Nanobody design against an Actinomycetes DUF1330 domain-containing protein

The target, a DUF1330 domain-containing protein from Actinomycetes, possibly one domain of it: MHYVIFTRTDQTPDAELGHYLANVGATLDPFYGRLLTFGEPERLEGETRYTRTALLEFPTEDDARAWYRSPAYQELVHWRTQALGHSVDINLLTGAAA

The starting nanobody, numbered sequentially along its chain: EVQLQESGGGLVQAGGSLRLSCAASGRTSSIYLMGWFRQAPGKEREFVAEIDWRNGRTYYADSVKGRFTISRDNAKNTVYLQMNSLKPEDTAVYYCAALSIDPYIKQYWGQGTQVTVSS

Folding the sequences together gives this model.
């Protein structure tokens, strides 16, 4: 499995991001993406206080990349960028072999 | 799904107070956040306040910070907005919003309640 992790440090309220948050799910379906977790992470170690972390799961690396580049998701990225600026980090990770 | 019903709107003098309520019904166990937006005539809907259902953390728009307080009654699945020191600029339709996660995030809106602050 392949994972996309979102991390952010800004204080933007979730309700303000509601358009983005409520519409991401529909963009995942054509690529078999799934939301595994979303919330404020508990800091166990380190200096950075992340306010939100989200974890998506995809069957393949190609599915994850195609989803990220899809027009539907990219329209939400444009909207989110206007609301959040550039504080969101989005990274693709390969899962350990089963 | 989730249904939201606002109440408590009305006409109030500048400097006065008003308390809005929003009762959630339906699949309320999936709600992780509730909040309030407002929309004045000819303006875009703007964020007012939210409360995280999981950890109780609250957030406020700068324009209402110190004057408005959001709270929850867990037994009634109800969120409240206590509005103090009201100004004519606070005149708007106030909308309750909820975010749920099951398995995806969904956003729900109430029908709105009018708040009018007269000078």
């Amino acid at each position: 499995m392949h994972y996309v992790i979102f991390t952010r440090t800004d204080q933007t309220p979730d309700a303000e991001l509601g358009h983005y948050l409520a519409n991401v799910g529909a963009t995942l379906d054509p690529f078999y993406g799934r939301l595994l977790t979303f919330g404020e992470p508990e800091r166990l170690e380190g200096e950075t206080r992340y306010t939100r972390t989200a974890l998506l799961e995809f069957p393949t690396e190609d599915d994850a990349r195609a989803w990220y580049r899809s027009p539907a998701y990219q329209e939400l990225v444009h909207w989110r960028t206007q609301a959040l600026g550039h504080s969101v980090d989005i990274n693709l990770l390969t899962g350990a072999a089963a | 799904e989730v249904q939201l019903q606002e109440s408590g709107g009305g006409l109030v003098q500048a400097g006065g107070s008003l308390r809005l309520s929003c009762a959630a019904s339906g699949r309320t166990s999936s709600i992780y956040l509730m909040g309030w937006f407002r929309q004045a005539p000819g303006k875009e809907r703007e964020f007012v306040a939210e409360i995280d259902w999981r950890n109780g953390r609250t957030y406020y728009a700068d324009s209402v910070k110190g004057r408005f307080t959001i709270s929850r009654d867990n037994a009634k699945n109800t969120v409240y907005l206590q509005m103090n020191s009201l100004k004519p600029e606070d005149t708007a339709v106030y909308y309750c919003a909820a975010l749920s996660i099951d398995p995806y995030i969904k956003q729900y809106w109430g029908q709105g309640t009018q708040v009018t602050v007269s000078s």

Every structure and every effect on binding described here is a computer prediction, not a measurement.

Assume Pro103Met/Ile105Met is introduced into the binder's CDR3. Is binding predicted to drop? Yes, steeply. In the parent sequence, Pro103 grazes target Leu35, while Ile105 rests against target Leu21 and Phe38. The candidate has no reliable pose. Two flexible methionines may hold the loop less firmly against this hydrophobic patch than a rigid proline and a branched isoleucine.

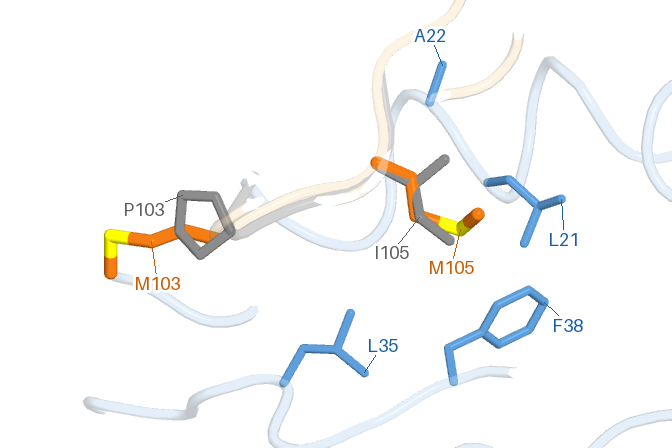
Ile105Met and Pro103Met near target Leu21, Ala22, Leu35 and Phe38, with old side chains gray, new ones orange and target residues blue. Throughout, dashed lines are the polar contacts of just the one model drawn; the text goes by what most predictions agree on, which may be fewer bonds.

Is the predicted effect of Tyr32His/Arg54Tyr on affinity positive, negative or null? Strongly negative. Tyr32 in CDR1 hydrogen-bonds to target Asp14 and leans on target Phe38, which Arg54 in CDR2 only brushes. The shorter histidine may be unable to serve both partners, but the candidate cannot be placed with confidence, and either change could be responsible.

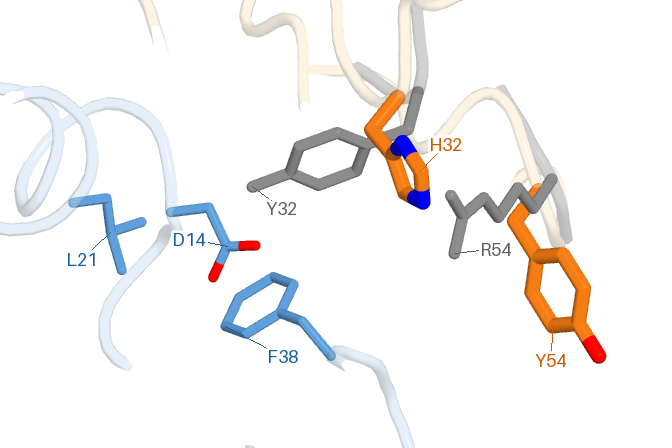
Tyr32His and Arg54Tyr, laid onto the parent's pose, with target Asp14, Leu21 and Phe38.

Does Ile105Val/Gln107Met hurt predicted binding? Yes, badly, and the binding mode becomes uncertain. Valine keeps isoleucine's branching but has less reach toward target Leu21 and Phe38. Methionine removes the polar amide of Gln107, which lies against Gly18 in a target helix. Both changes may disturb how CDR3 seats.

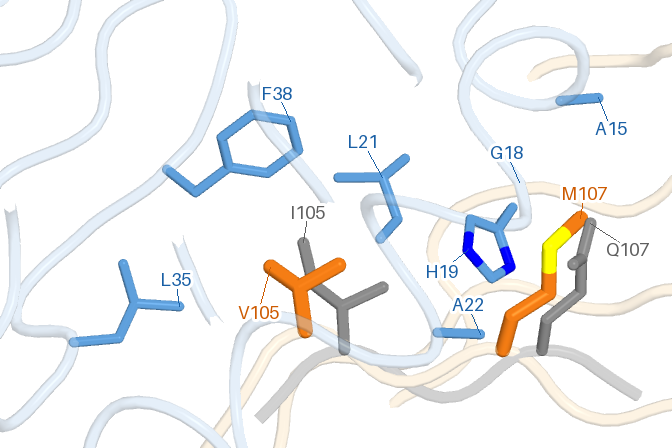
Ile105Val and Gln107Met with target Gly18, Leu21, Phe38 and their neighbors.

How does Tyr59Phe/Ile105Phe fare against the parent sequence? It is predicted to fare far worse, with no dependable pose. Tyr59 in CDR2, which only skims target Gln11 and Pro13, loses its hydroxyl. Position 105 gains a broad ring, which may fit poorly beside target Leu21 and Phe38 despite being hydrophobic.

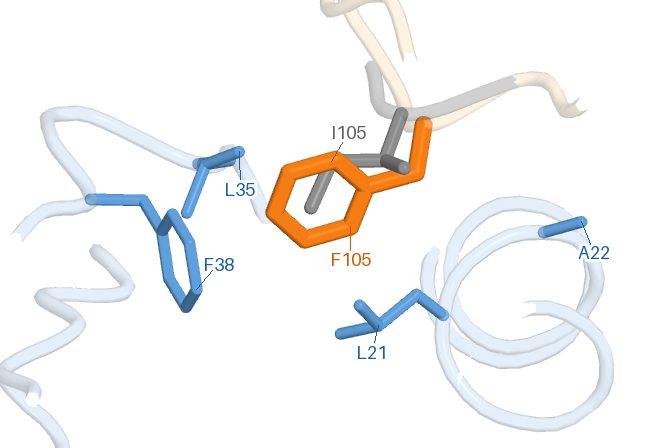
Ile105Phe beside target Leu21, Ala22, Leu35 and Phe38.

Would Arg57Thr/Pro103Arg outcompete the parent sequence for the target? Yes, the prediction is that it would. Thr57 in CDR2 gives up arginine's salt bridge to target Glu40 and makes no lasting contact, while Arg103 grazes target Leu35 just as proline does. Next door, the binder's Tyr104 trades a hydrogen bond to the backbone of target Gly33 for one to target Asp29. Removing the proline may let CDR3 settle differently, though neither change is tested alone. This candidate becomes the parent sequence.

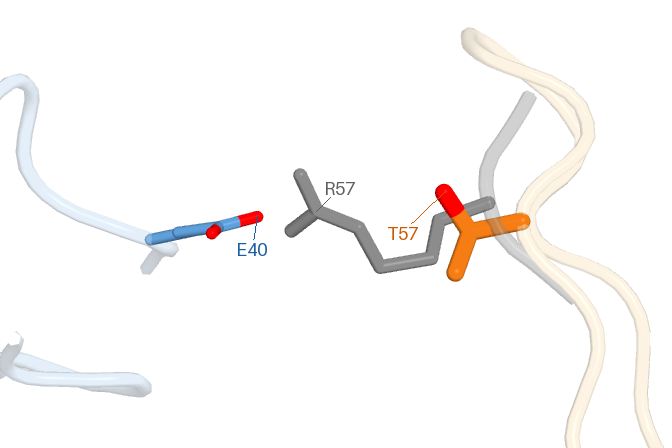
Arg57Thr and target Glu40.

Suppose Tyr32Phe/Ile105Leu is introduced. Is binding expected to drop? Yes, sharply, and no trustworthy pose remains. Phenylalanine keeps a ring to offer target Phe38 but lacks the hydroxyl that bonds to target Asp14. Leucine moves the branch point of the side chain facing target Leu21 and Phe38. These conservative changes may weaken a polar and a hydrophobic anchor together.

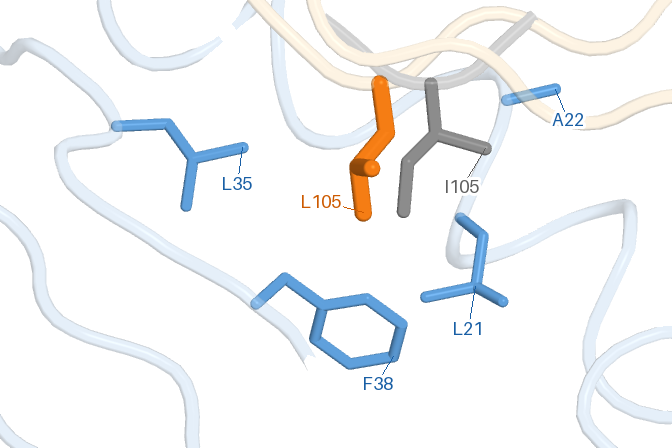
Ile105Leu with target Leu21, Ala22, Leu35 and Phe38.

Is the computed effect of Tyr32Arg/Ile105Met on affinity positive, negative or null? Negative, by a wide margin. Arginine could in principle pair with target Asp14, but it gives up the aromatic ring that meets target Phe38. Methionine again replaces the isoleucine on that same patch. With the pose unresolved, there is no evidence that a new salt bridge forms.

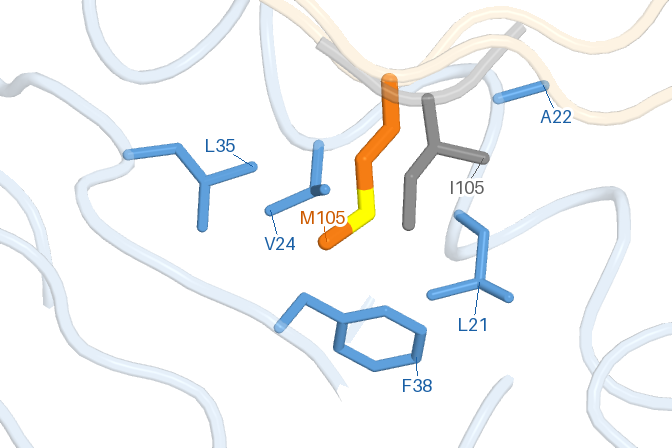
Ile105Met among target Leu21, Ala22, Val24, Leu35 and Phe38.

Does Leu33Val/Ser100Ile hurt the binder's modelled binding? Yes, it does. Leu33 in CDR1 sits against target Asp14, whereas the shorter valine scarcely reaches Asp14 and Ala15. Position 100 in CDR3 has no stable contact as either residue. The binder's Tyr32 now presses on Asp14, but its Glu50 also comes close to that like charge. Looser packing and repulsion may both contribute.

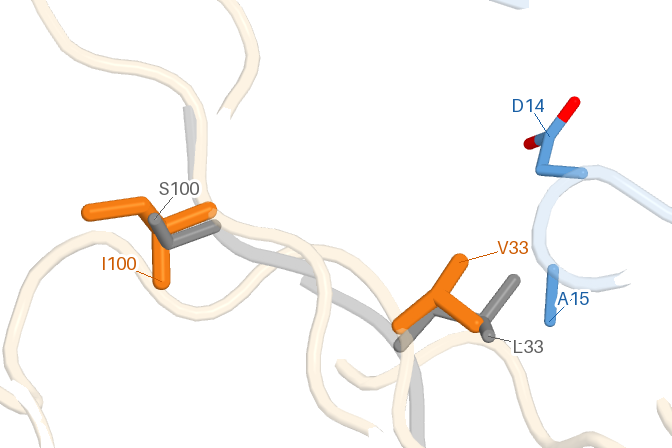
Leu33Val and Ser100Ile with target Asp14 and Ala15.

How does Met34Val/Asp52Lys compare with the parent sequence? It is predicted to fare better. Position 34 in CDR1 stays out of contact. In CDR2, Asp52 has no steady partner, but Lys52 forms a salt bridge with target Asp14, despite lying near the target's own positive Arg52. The binder's Tyr32 gains packing on Asp14 and its Leu99 on target Gly18, while its Tyr59 loses a hydrogen bond to target Gln11. Binder Glu50 moves close to Asp14, so the lysine plausibly offsets a cluster of negative charge, although Val34 may also help from within the fold. Both changes enter the parent sequence.

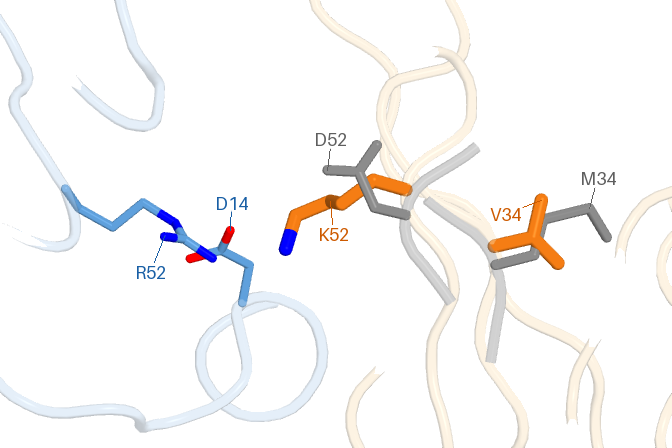
Asp52Lys and Met34Val with target Asp14 and Arg52.

Would Thr57Arg/Ser100Val outcompete the parent sequence? Plausibly not, as they look evenly matched in the prediction. Arg57 restores the salt bridge to target Glu40, and Val100, like serine, finds no partner. The binder's Arg103 gains a salt bridge to target Asp29, while its Leu99 loses contact with target Gly18. Extra charge pairs bring no net gain, perhaps because water competes for them. The parent stays.

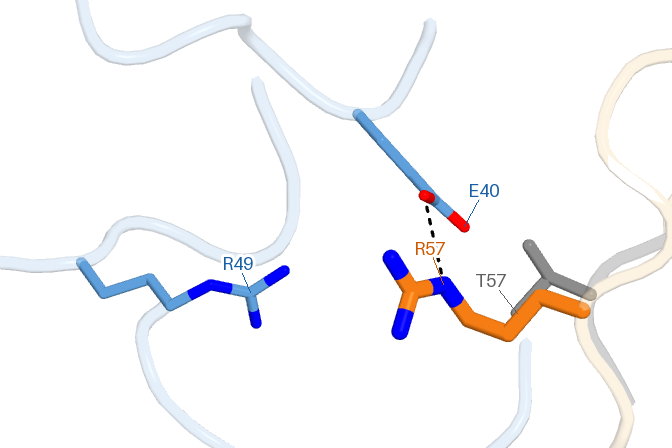
Thr57Arg with target Glu40 and Arg49.

Assume Ser100Val/Lys106Ser is introduced. Is binding predicted to drop? No, it is predicted to stay about level. Val100 again makes no lasting contact, and CDR3 position 106 only brushes target Ala22 as either lysine or serine. The binder's Ile105 loses its contact with target Leu35 at little apparent cost. These two side chains seem peripheral, and neither change is kept.

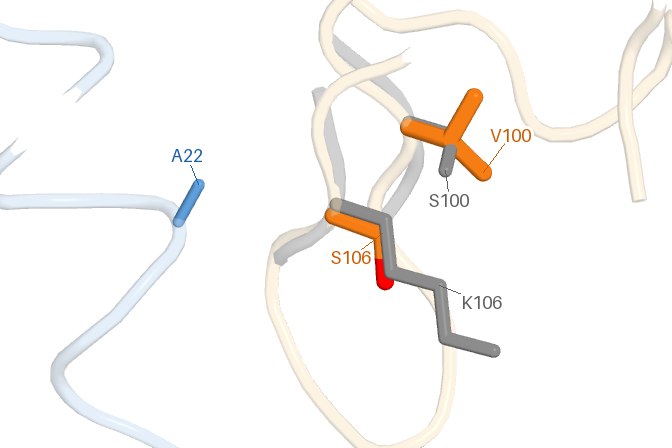
Lys106Ser and Ser100Val with target Ala22.

Is the expected effect of Tyr104Ser/Ile105Ser on affinity positive, negative or null? Heavily negative, leaving no credible pose. Tyr104 lies over target Gly25 and hydrogen-bonds to Asp29, and Ile105 covers target Leu21, Leu35 and Phe38. Two small polar serines probably cannot replace that reach or bury that much hydrophobic surface.

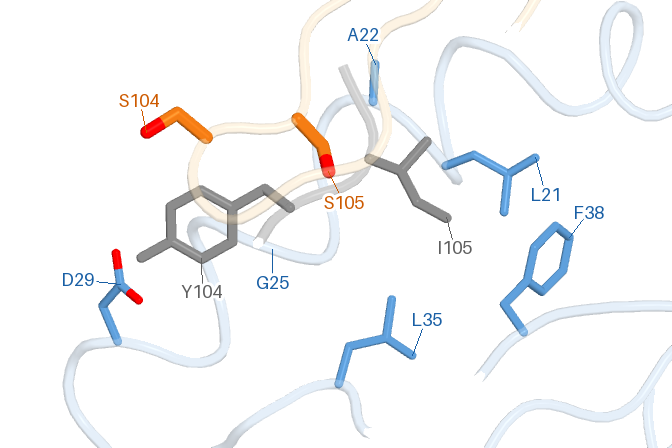
Ile105Ser and Tyr104Ser with target Leu21, Ala22, Gly25, Asp29, Leu35 and Phe38.

Does Glu50Leu/Tyr59Thr hurt predicted binding? Yes, severely, and the binder's placement becomes doubtful. Glu50 in CDR2 touches target Pro13 and Ala15 and hydrogen-bonds to the backbone of Asp14 and Ala15. Leucine removes the like charge near Asp14 but cannot make those bonds, which may matter more than the repulsion. Threonine also takes away the Tyr59 ring that rests on Pro13.

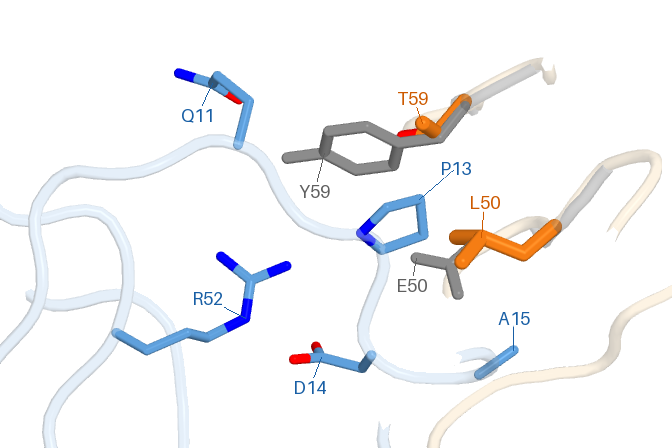
Glu50Leu and Tyr59Thr, laid onto the parent's pose, with target Gln11, Pro13, Asp14, Ala15 and Arg52.

How does Leu99Ala/Lys106Pro fare against the parent sequence? Much worse in the prediction, with no convincing pose. Leu99 in CDR3 fills space against target Asp14 and Gly18, which alanine would probably leave open. Lys106 hardly meets target Ala22, and serine is tolerated there, but proline restricts the backbone and could distort the loop.

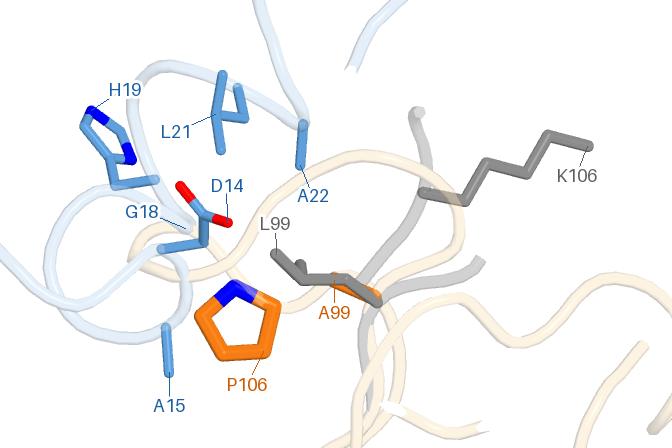
Leu99Ala and Lys106Pro, laid onto the parent's pose, with target Asp14, Gly18, Ala22 and their neighbors.

Would Tyr59Phe/Ile105Leu outcompete the parent sequence? No, it is predicted to lose. Phe59 keeps the contact with target Pro13 and adds Gln11. Leu105 holds target Leu21 and Phe38 but lets go of Leu35. The binder's Arg103 gains a salt bridge to target Asp29, and its Tyr104 reaches target Leu28. The contacts do not readily explain the loss, since an earlier candidate sheds the Leu35 contact and stays level. Leucine's shape or the missing hydroxyl may matter.

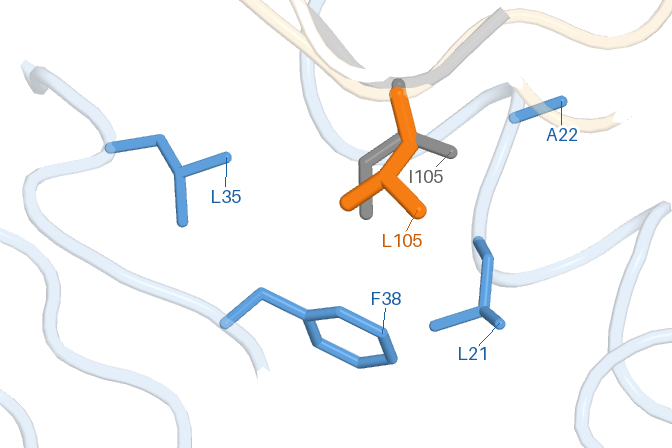
Ile105Leu against target Leu21, Ala22, Leu35 and Phe38.

Suppose Leu33Thr/Lys52Asp is introduced. Is binding expected to drop? Yes, greatly. Thr33 swaps leucine's packing on target Asp14 and Ala15 for a hydrogen bond to Asp14, and Asp52 forfeits the salt bridge to it. The binder's Tyr32 leaves Asp14 for target Gly39 and the backbone of Glu40. Binder Glu50 loses its packing on Ala15, while Leu99 gains target Leu21. The new contacts apparently cannot make up for the disrupted grip on Asp14.

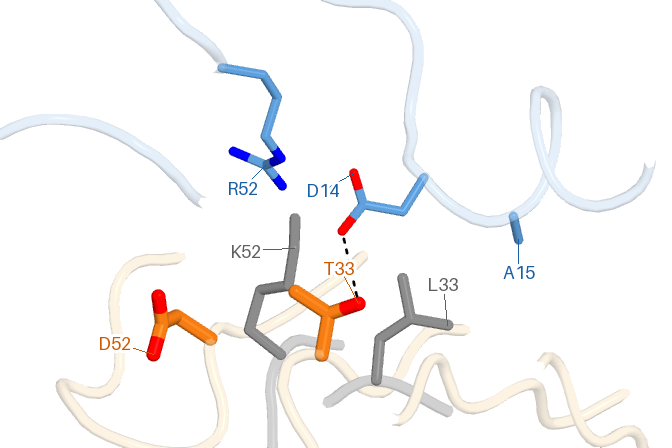
Leu33Thr and Lys52Asp with target Asp14, Ala15 and Arg52.

Is the modelled effect of Tyr59Lys/Gln107Trp on affinity positive, negative or null? Strongly negative, with the pose left uncertain. Lysine puts a flexible, charged chain where a ring meets target Pro13. Tryptophan adds considerable bulk where Gln107 already lies against target Gly18 and may crowd that helix. The two effects cannot be separated.

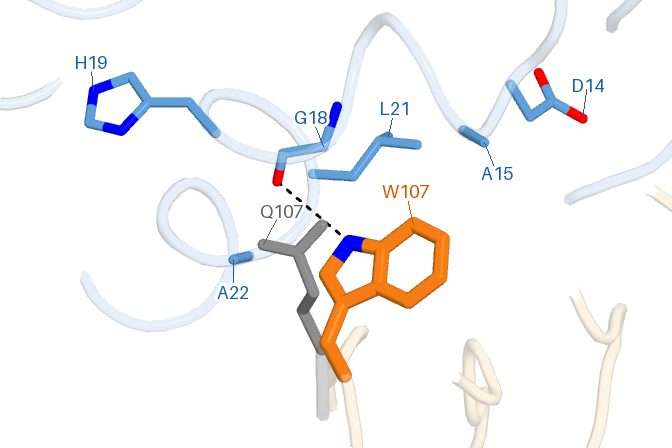
Gln107Trp with target Asp14, Ala15, Gly18, His19, Leu21 and Ala22.

Does Leu33Val/Lys52Asp hurt predicted binding? Yes, plainly. Val33 makes only glancing contact with target Asp14 and Ala15, and the salt bridge from position 52 disappears. Binder Glu50 is no longer close to Asp14's charge, but Ile105 slips off target Leu35. The loss is smaller than with Leu33Thr/Lys52Asp, which differs only at position 33. This suggests that a nonpolar side chain suits that site better than a similarly sized hydrogen-bond donor.

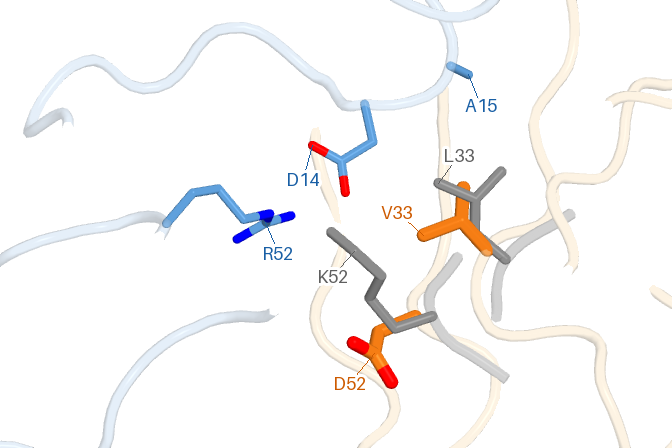
Leu33Val and Lys52Asp with target Asp14, Ala15 and Arg52.

The best design overall carries Met34Val/Asp52Lys/Arg57Thr/Pro103Arg. It has a confidently modelled interface and is predicted to bind far better than the starting nanobody.

Its sequence is: EVQLQESGGGLVQAGGSLRLSCAASGRTSSIYLVGWFRQAPGKEREFVAEIKWRNGTTYYADSVKGRFTISRDNAKNTVYLQMNSLKPEDTAVYYCAALSIDRYIKQYWGQGTQVTVSS

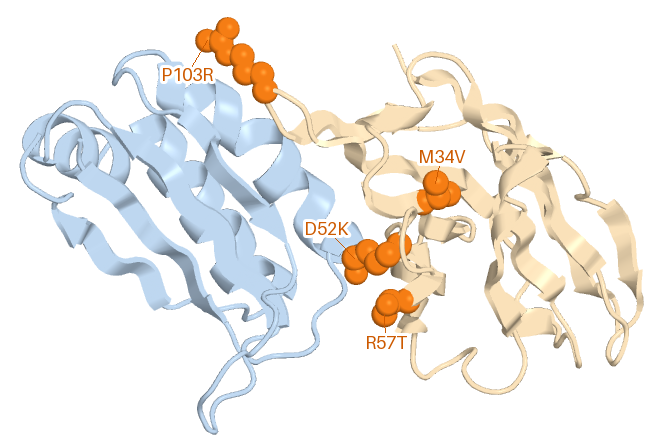
The whole final complex, with the target pale blue, the binder pale orange and side chains that differ from the start as orange spheres.

The predictions favor a binder that surrounds target Asp14 with complementary chemistry: a tyrosine at 32 that hydrogen-bonds to it while touching target Phe38, a positive lysine at 52, and full-length leucines at 33 and 99. They favor keeping Glu50 for its bonds to the target backbone, despite its charge. Aromatic residues at binder positions 37, 47 and 59 cover the target's Pro13 to Glu16 stretch, though the framework residues Phe37 and Phe47 are never varied.

In CDR3, the predictions favor isoleucine at 105 against target Leu21, Leu35 and Phe38, with Ile101 also on Phe38, Tyr104 reaching target Gly25 and Asp29, and Gln107 against target Gly18. Every candidate that replaces Tyr32, Tyr59, Ile105 or Gln107 loses ground, although changes always come in pairs, so individual blame remains an inference. Binder positions 57 and 100 appear more tolerant, as does 106 when given serine. The predictions argue against shortening the packing side chains, returning to an acid at 52, or putting proline at 106 or great bulk at 107, and they show no net reward for added salt bridges to target Glu40 and Asp29.